# Mutational analysis of a nanobody against an antibiotic biosynthesis monooxygenase

The target was an antibiotic biosynthesis monooxygenase from Actinomycetes: MSEVRLTGQLICTDAHELAVVEEHLPDHIARTRAELGCLAFSVDQTREPLIWQVSERFADPAAFATHQERVASNERGQATAGIERRYSVDGMPATDS

The starting nanobody, numbered sequentially along its chain, was: QVQLVETGGGLVQPGGSLRLSCTASGFTLSDYIMNWVRQAPGKGLEWLSGIFWGGDITYYADSVKGRFTISRDNAKNTLYLQMNSLQPDDTAVYFCARYSLSGGKLKVDYWGQGTQVTVSS

Structure prediction before any mutation:
Amino acid sequence: MSEVRLTGQLICTDAHELAVVEEHLPDHIARTRAELGCLAFSVDQTREPLIWQVSERFADPAAFATHQERVASNERGQATAGIERRYSVDGMPATDS
Amino acid sequence: QVQLVETGGGLVQPGGSLRLSCTASGFTLSDYIMNWVRQAPGKGLEWLSGIFWGGDITYYADSVKGRFTISRDNAKNTLYLQMNSLQPDDTAVYFCARYSLSGGKLKVDYWGQGTQVTVSS
Repeated sequence: MSEVRLTGQLICTDAHELAVVEEHLPDHIARTRAELGCLAFSVDQTREPLIWQVSERFADPAAFATHQERVASNERGQATAGIERRYSVDGMPATDS
Repeated sequence: QVQLVETGGGLVQPGGSLRLSCTASGFTLSDYIMNWVRQAPGKGLEWLSGIFWGGDITYYADSVKGRFTISRDNAKNTLYLQMNSLQPDDTAVYFCARYSLSGGKLKVDYWGQGTQVTVSS
């Protein structure tokens, strides 16, 4: 089993994008932390109000991929899809085979 | 009929650049997690980089971070790998691969034919 870690920043460009993040974030965090393969999940506003620090840990690549599929397919994930992400992901170059 | 076709390989000098393309047919690229994998002569497979269907989550093996960039053009149904600062150790057959998530497992269900990249002075 290979743990997957994501770190990085969600970078809003204006007050509209910030409002979208703030609207959706509490429910997103709660639901993500309830996923069986989620080991840790945080999204914290930095001293620069438009910039959010993201940190995620998942038990294995399949758990991370499942999480990303849910995010991509739901209305909340789609609402934030255009917001710039500068992420680094470790642990994904593995398969369950 | 799912098909992945890699192009853009060739001979390049150390320090050079190449851009590989992987054109998909029979499915929509943006519905899948797509990867680049290479196999050097006499070696096993090395997973290099992947891109999630939204395009905003990408990942890289440590061996290629900062030198390689994965990208995708959904309108052309094509995956790319921009390779910069190439060195002899990058010599390999490069494959694109489609991941499938089934039964809580992440597996490659389709491979391309591969394209040869040779880095030699």

All structures and outcomes described here were computed, and none was verified experimentally.

## CDR2 and its neighboring loops

The first design, Y to L at position 59 in CDR2, was predicted to diminish binding. Y59 had rested against the target's V89 and M92. Leucine may have fitted this hydrophobic patch less well, but the variant could not be placed reliably on the target.

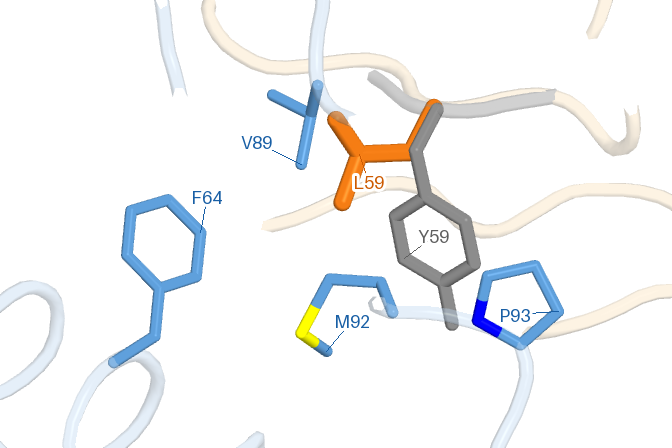
Y to L at position 59, overlaid on the earlier pose, with the old side chain gray, the new orange, and target V89 and M92 blue. Dashes in these pictures mark polar contacts in a single prediction; some don't hold up in repeat predictions, and the text doesn't count them.

Combining D to Y at position 56 with Y to M at position 59 also diminished predicted binding. The aspartate's salt bridge to target R85 was necessarily lost, although with no dependable structure neither CDR2 mutation could be singled out.

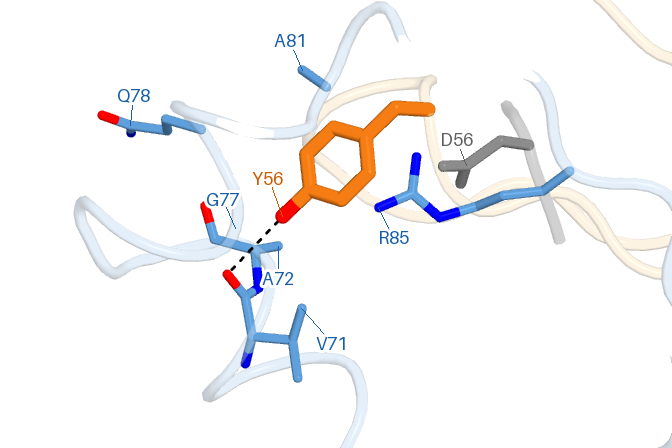
D to Y at position 56, with target A81 and R85.

In CDR3, L to F at position 101 was expected to diminish binding. Leucine had lain against A62, A65 and T66 on a target helix. The new pose was uncertain, but a rigid ring may have been too bulky there.

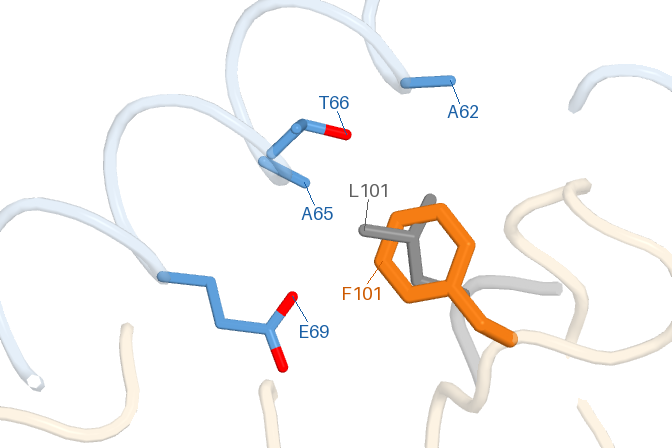
L to F at position 101, overlaid on the earlier pose, with target A62, A65 and T66.

Y to W at position 59, with Y to F at position 99 in CDR3, left predicted binding essentially unchanged. W59 kept target M92 but lost V89, while F99 settled against target T95, which tyrosine had only grazed. Elsewhere, W53 gained target A65 and L101 lost target T66. These changes may have cancelled out, and the starting nanobody remained the running best.

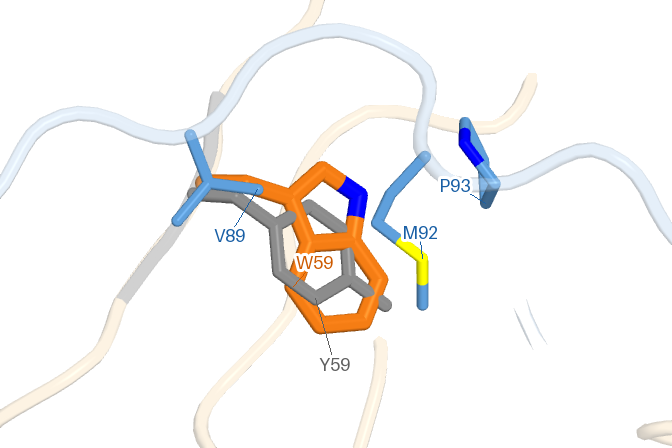
Y to W at position 59, with target V89 and M92.

I to R at position 33 in CDR1 and F to I at position 52 in CDR2 together diminished modelled binding. F52 had contacted target F64, A65, Q68 and M92, whereas I33 merely brushed A65. No reliable pose emerged, and either losing the ring or adding a charge beside this largely nonpolar surface could have been responsible.

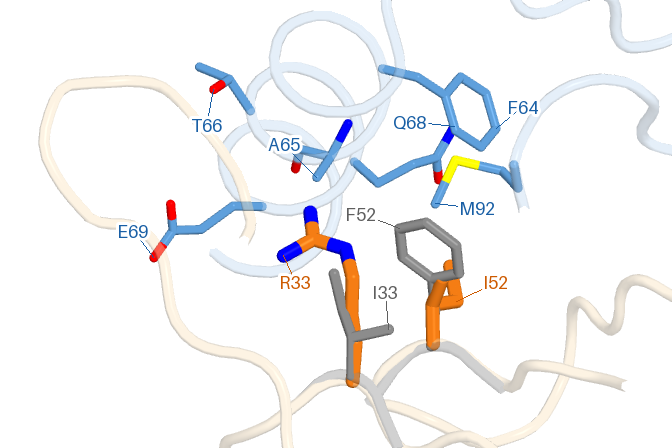
I to R at position 33 and F to I at position 52, overlaid on the earlier pose, with target F64, A65 and Q68.

## Contacts along the target's strand

I to L at position 57 in CDR2, with K to F at position 107 in CDR3, was predicted to boost binding. L57 retained target F64, Q68 and Y87 and also reached V89, although the salt bridge from binder K65 to target D90 disappeared. Position 107 made no consistent contact before or after, which suggested, without proving, that leucine's shape mattered more. Both mutations were carried forward.

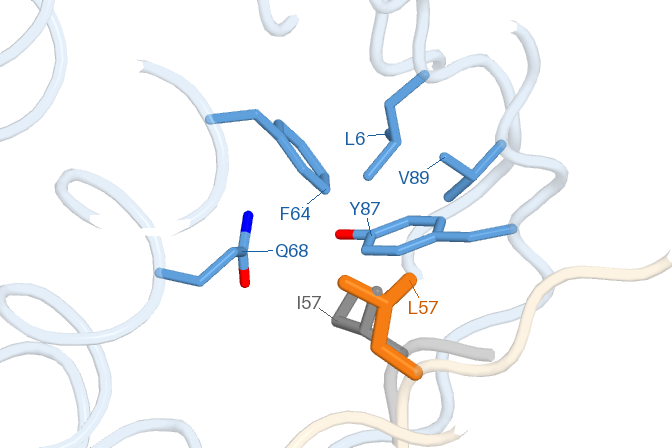
I to L at position 57, with target F64, Q68, Y87 and V89.

Predicted binding diminished sharply with T to M at position 58 in CDR2 and K to L at position 105 in CDR3. The original residues had only skimmed target V89 and A62, respectively, and the variant had no trustworthy pose, so the contacts offered no explanation.

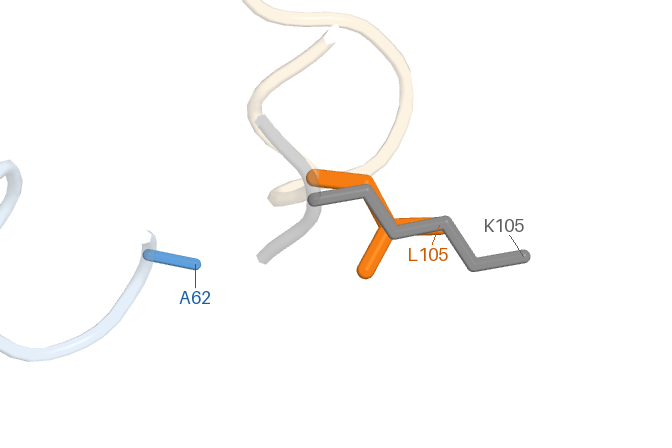
K to L at position 105, overlaid on the earlier pose, with target A62.

Y to V at position 59 boosted predicted binding and entered the running best. Valine kept target V89 but released M92, and the nanobody shifted. Framework W47 now met target V89 and M92, framework L45 reached target A94, and binder D62 no longer lay near the like-charged target D90. In exchange, F52 lost target M92 and L57 lost target F64. Since leucine had fared poorly here in the starting background, valine's short, beta-branched shape may have been what permitted the rearrangement.

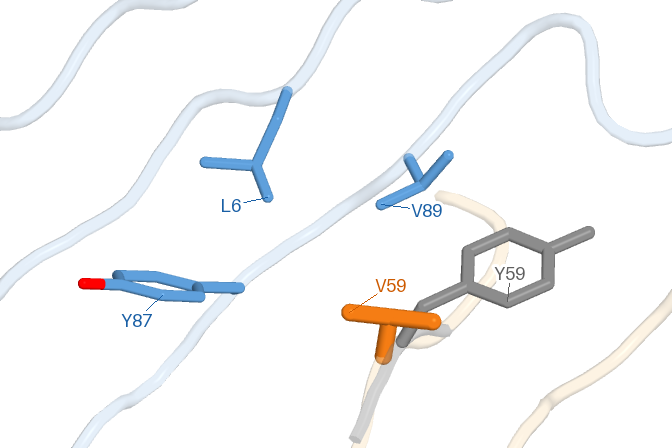
Y to V at position 59, with the old binder overlaid on the new pose beside target Y87 and V89.

The next design paired S to G at position 30 in CDR1 with T to V at position 58, and was predicted to boost binding. Position 30 still lacked steady contact, and position 58 still only grazed target Y87. Binder V108, however, gained a backbone hydrogen bond with target T95, while W47 lost target A94. The benefit therefore appeared indirect, and both mutations were retained.

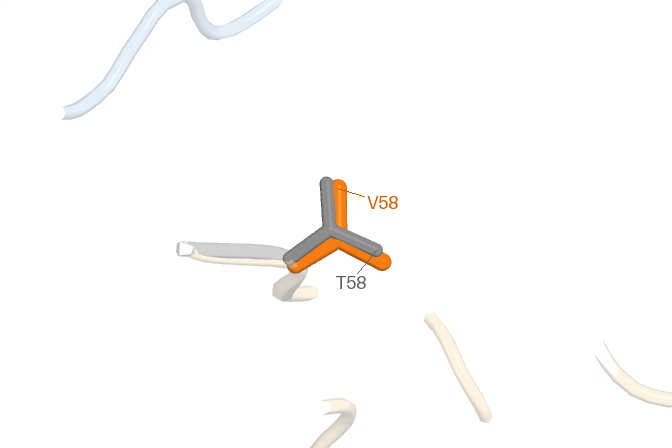
T to V at position 58, with no target residue close enough to draw.

## CDR3 and the residues facing the helix

K to L at position 105 with F to N at position 107 greatly diminished computed binding. In the running best, F107 had come to lie against target S97, while K105 lightly touched target A62 and S97. The variant could not be confidently positioned. Both designs containing L105 had now fared badly, though neither isolated it.

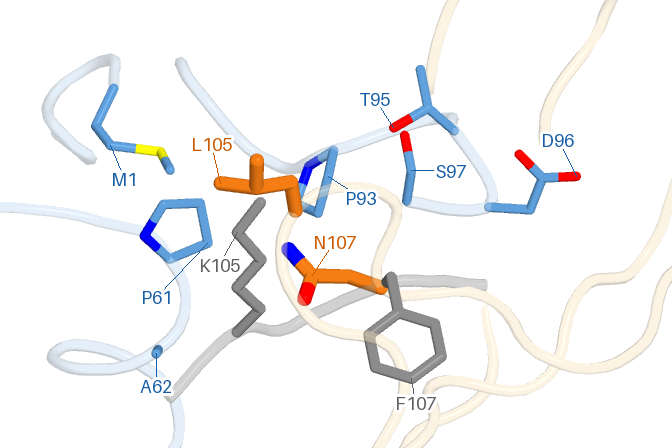
K to L at position 105 and F to N at position 107, overlaid on the earlier pose, with target A62 and S97.

On its own, L to W at position 101 was predicted to diminish binding severely. Tryptophan kept target A65 but exchanged A62 for the more polar T66 and E69. Together with the phenylalanine result, this implied that the helix face suited an aliphatic side chain better than a large ring.

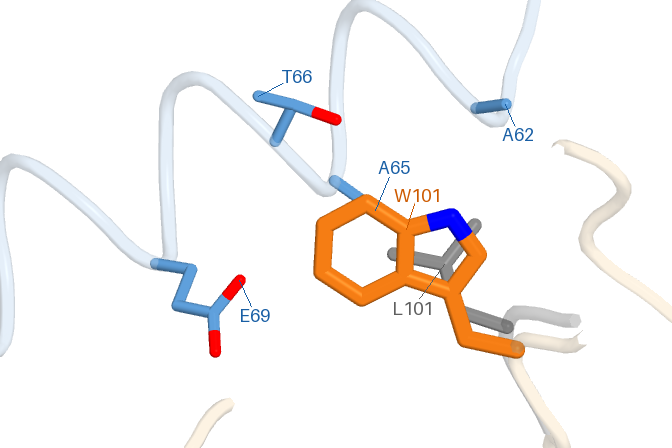
L to W at position 101, with target A62, A65, T66 and E69.

Reverting L to I at position 57 strongly diminished predicted binding. Leucine had packed against target Q68 and Y87, whereas isoleucine scarcely reached Q68 and R85. Binder L45 and W111 gained contact with target T95, but V108 lost its hydrogen bond to that residue. Branching nearer the backbone apparently spoiled the fit between helix and strand.

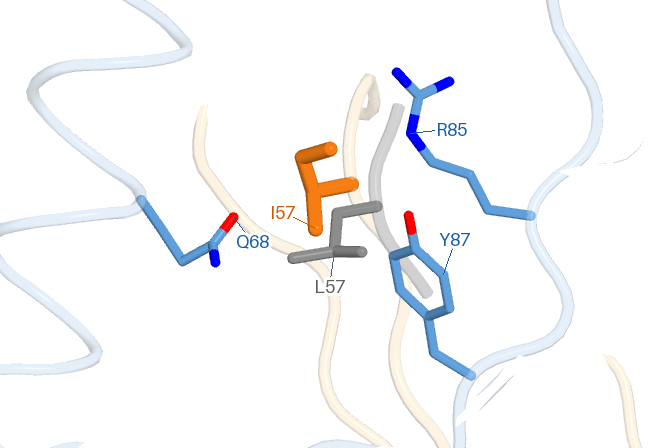
L to I at position 57, with target Q68, R85 and Y87.

L to V at position 29 in CDR1 gave a predicted boost to binding and was kept. Neither residue touched the target consistently, and the only new contact joined binder D56 to target A81. An adjustment of the loops was plausible, but the contacts did not establish a cause.

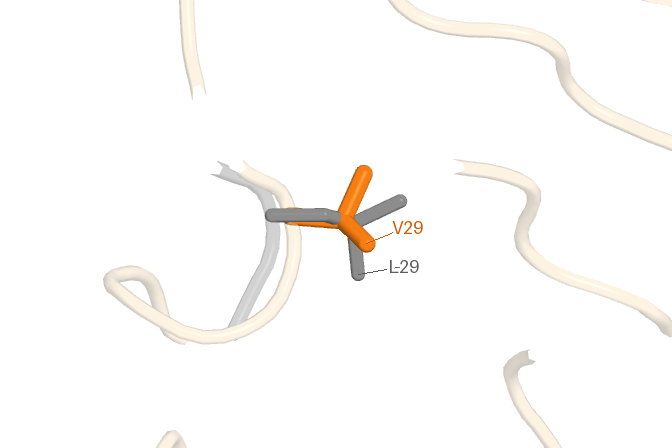
L to V at position 29, with no target residue close enough to draw.

Two CDR3 mutations, G to E at position 104 and L to I at position 106, markedly diminished modelled binding. Position 104 remained at the fringe of target A62. I106 kept target P61 and P93 but traded A65 and M92 for A62. Although Y99 picked up target M92, framework K65 lost its packing against target R86 and Y87 and its hydrogen bond to the R86 backbone. Altered branching or the loss of a flexible glycine could have disturbed the wider interface.

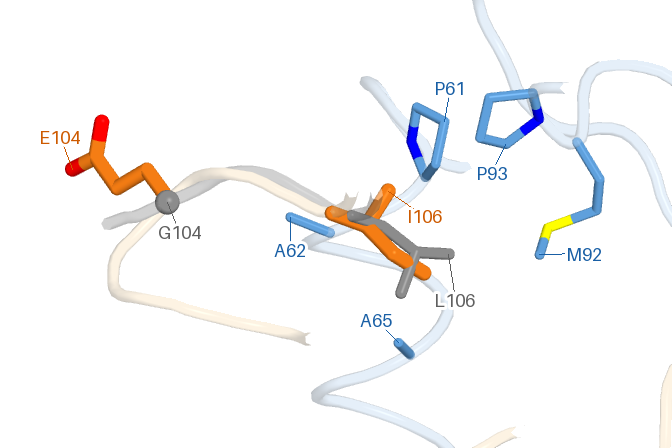
G to E at position 104 and L to I at position 106, with target P61, A62, M92 and P93.

Binding was expected to diminish greatly with W to K at position 53 in CDR2 and K to F at position 105. W53 had leaned on target E69, while K105 was peripheral. Lysine could in principle pair with that glutamate, but no reliable pose supported this, and the two effects could not be separated.

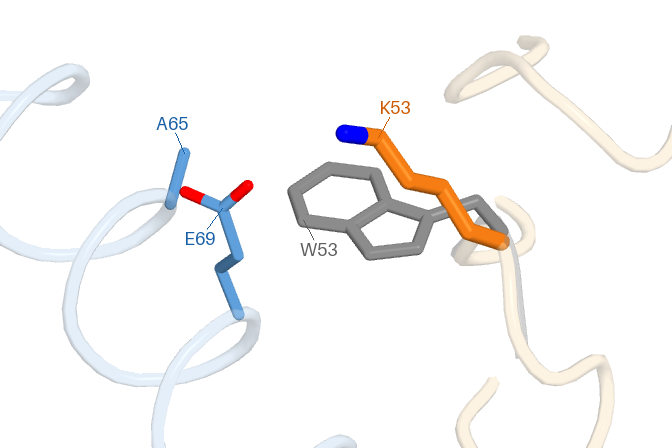
W to K at position 53, overlaid on the earlier pose, with target A65 and E69.

L to Y at position 57 with L to I at position 101 steeply diminished predicted binding. L57 had contacted target Q68 and Y87, and L101 target A62 and A65. The new arrangement was uncertain, but the result was consistent with both sites preferring leucine's shape.

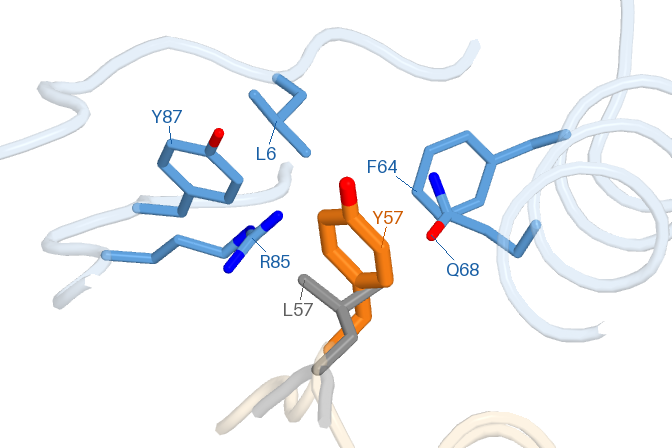
L to Y at position 57, with target F64, Q68 and Y87.

F to I at position 52 with D to E at position 56 was predicted to diminish binding substantially. I52 kept target Q68 but lost F64, and E56 only brushed target A81, against which aspartate had packed. W53 gained target A72. Lost aromatic packing was a plausible cause, although the longer acid may have contributed.

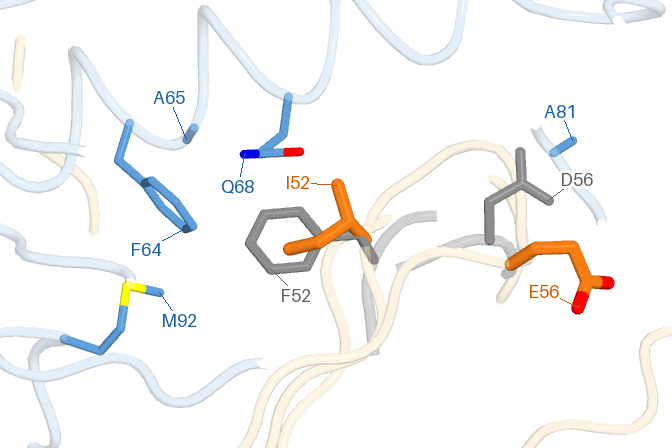
F to I at position 52 and D to E at position 56, with target F64, Q68 and A81.

## The interface as a whole

The best design overall carried V29, G30, L57, V58, V59 and F107, which together were predicted to boost binding greatly over the start. Its sequence was: QVQLVETGGGLVQPGGSLRLSCTASGFTVGDYIMNWVRQAPGKGLEWLSGIFWGGDLVVYADSVKGRFTISRDNAKNTLYLQMNSLQPDDTAVYFCARYSLSGGKLFVDYWGQGTQVTVSS

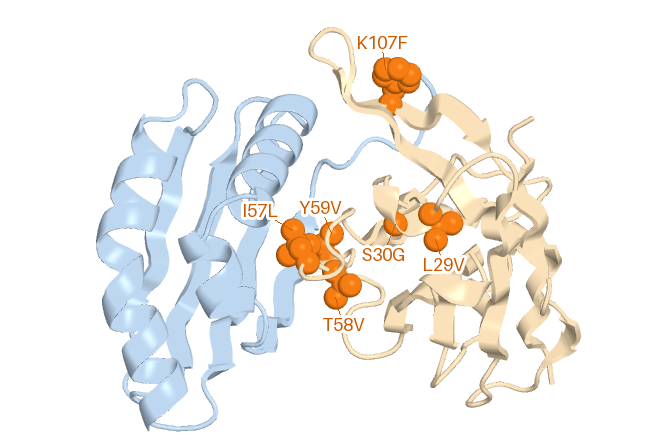
The final complex, with the target pale blue, the binder pale orange and the mutated side chains as orange spheres.

The predictions favored closely fitted hydrophobic side chains on the binder: leucine at 57 against target Q68 and Y87, valine at 59 against Y87 and V89, and leucine at 101 against A62 and A65. Paired mutations gave weaker support for keeping aromatic F52 and W53 on the helix, and L106 between the helix and target M92 and P93.

Around these residues, the modelled interface relied on hydrogen bonds. Framework Y60 paired with the backbone of target Y87 and V89, while binder D62 and K65 bonded to the same strand. In CDR3, Y99 and V108 held the backbone of target P93 and T95. Framework L45, W47 and W111 added nonpolar packing.

The predictions disfavored large rings at 101, isoleucine at 57 and, in the starting background, leucine at 59. Less certainly, they argued against replacing D56 or making K105 hydrophobic. Overall, they favored side-chain shape over added bulk.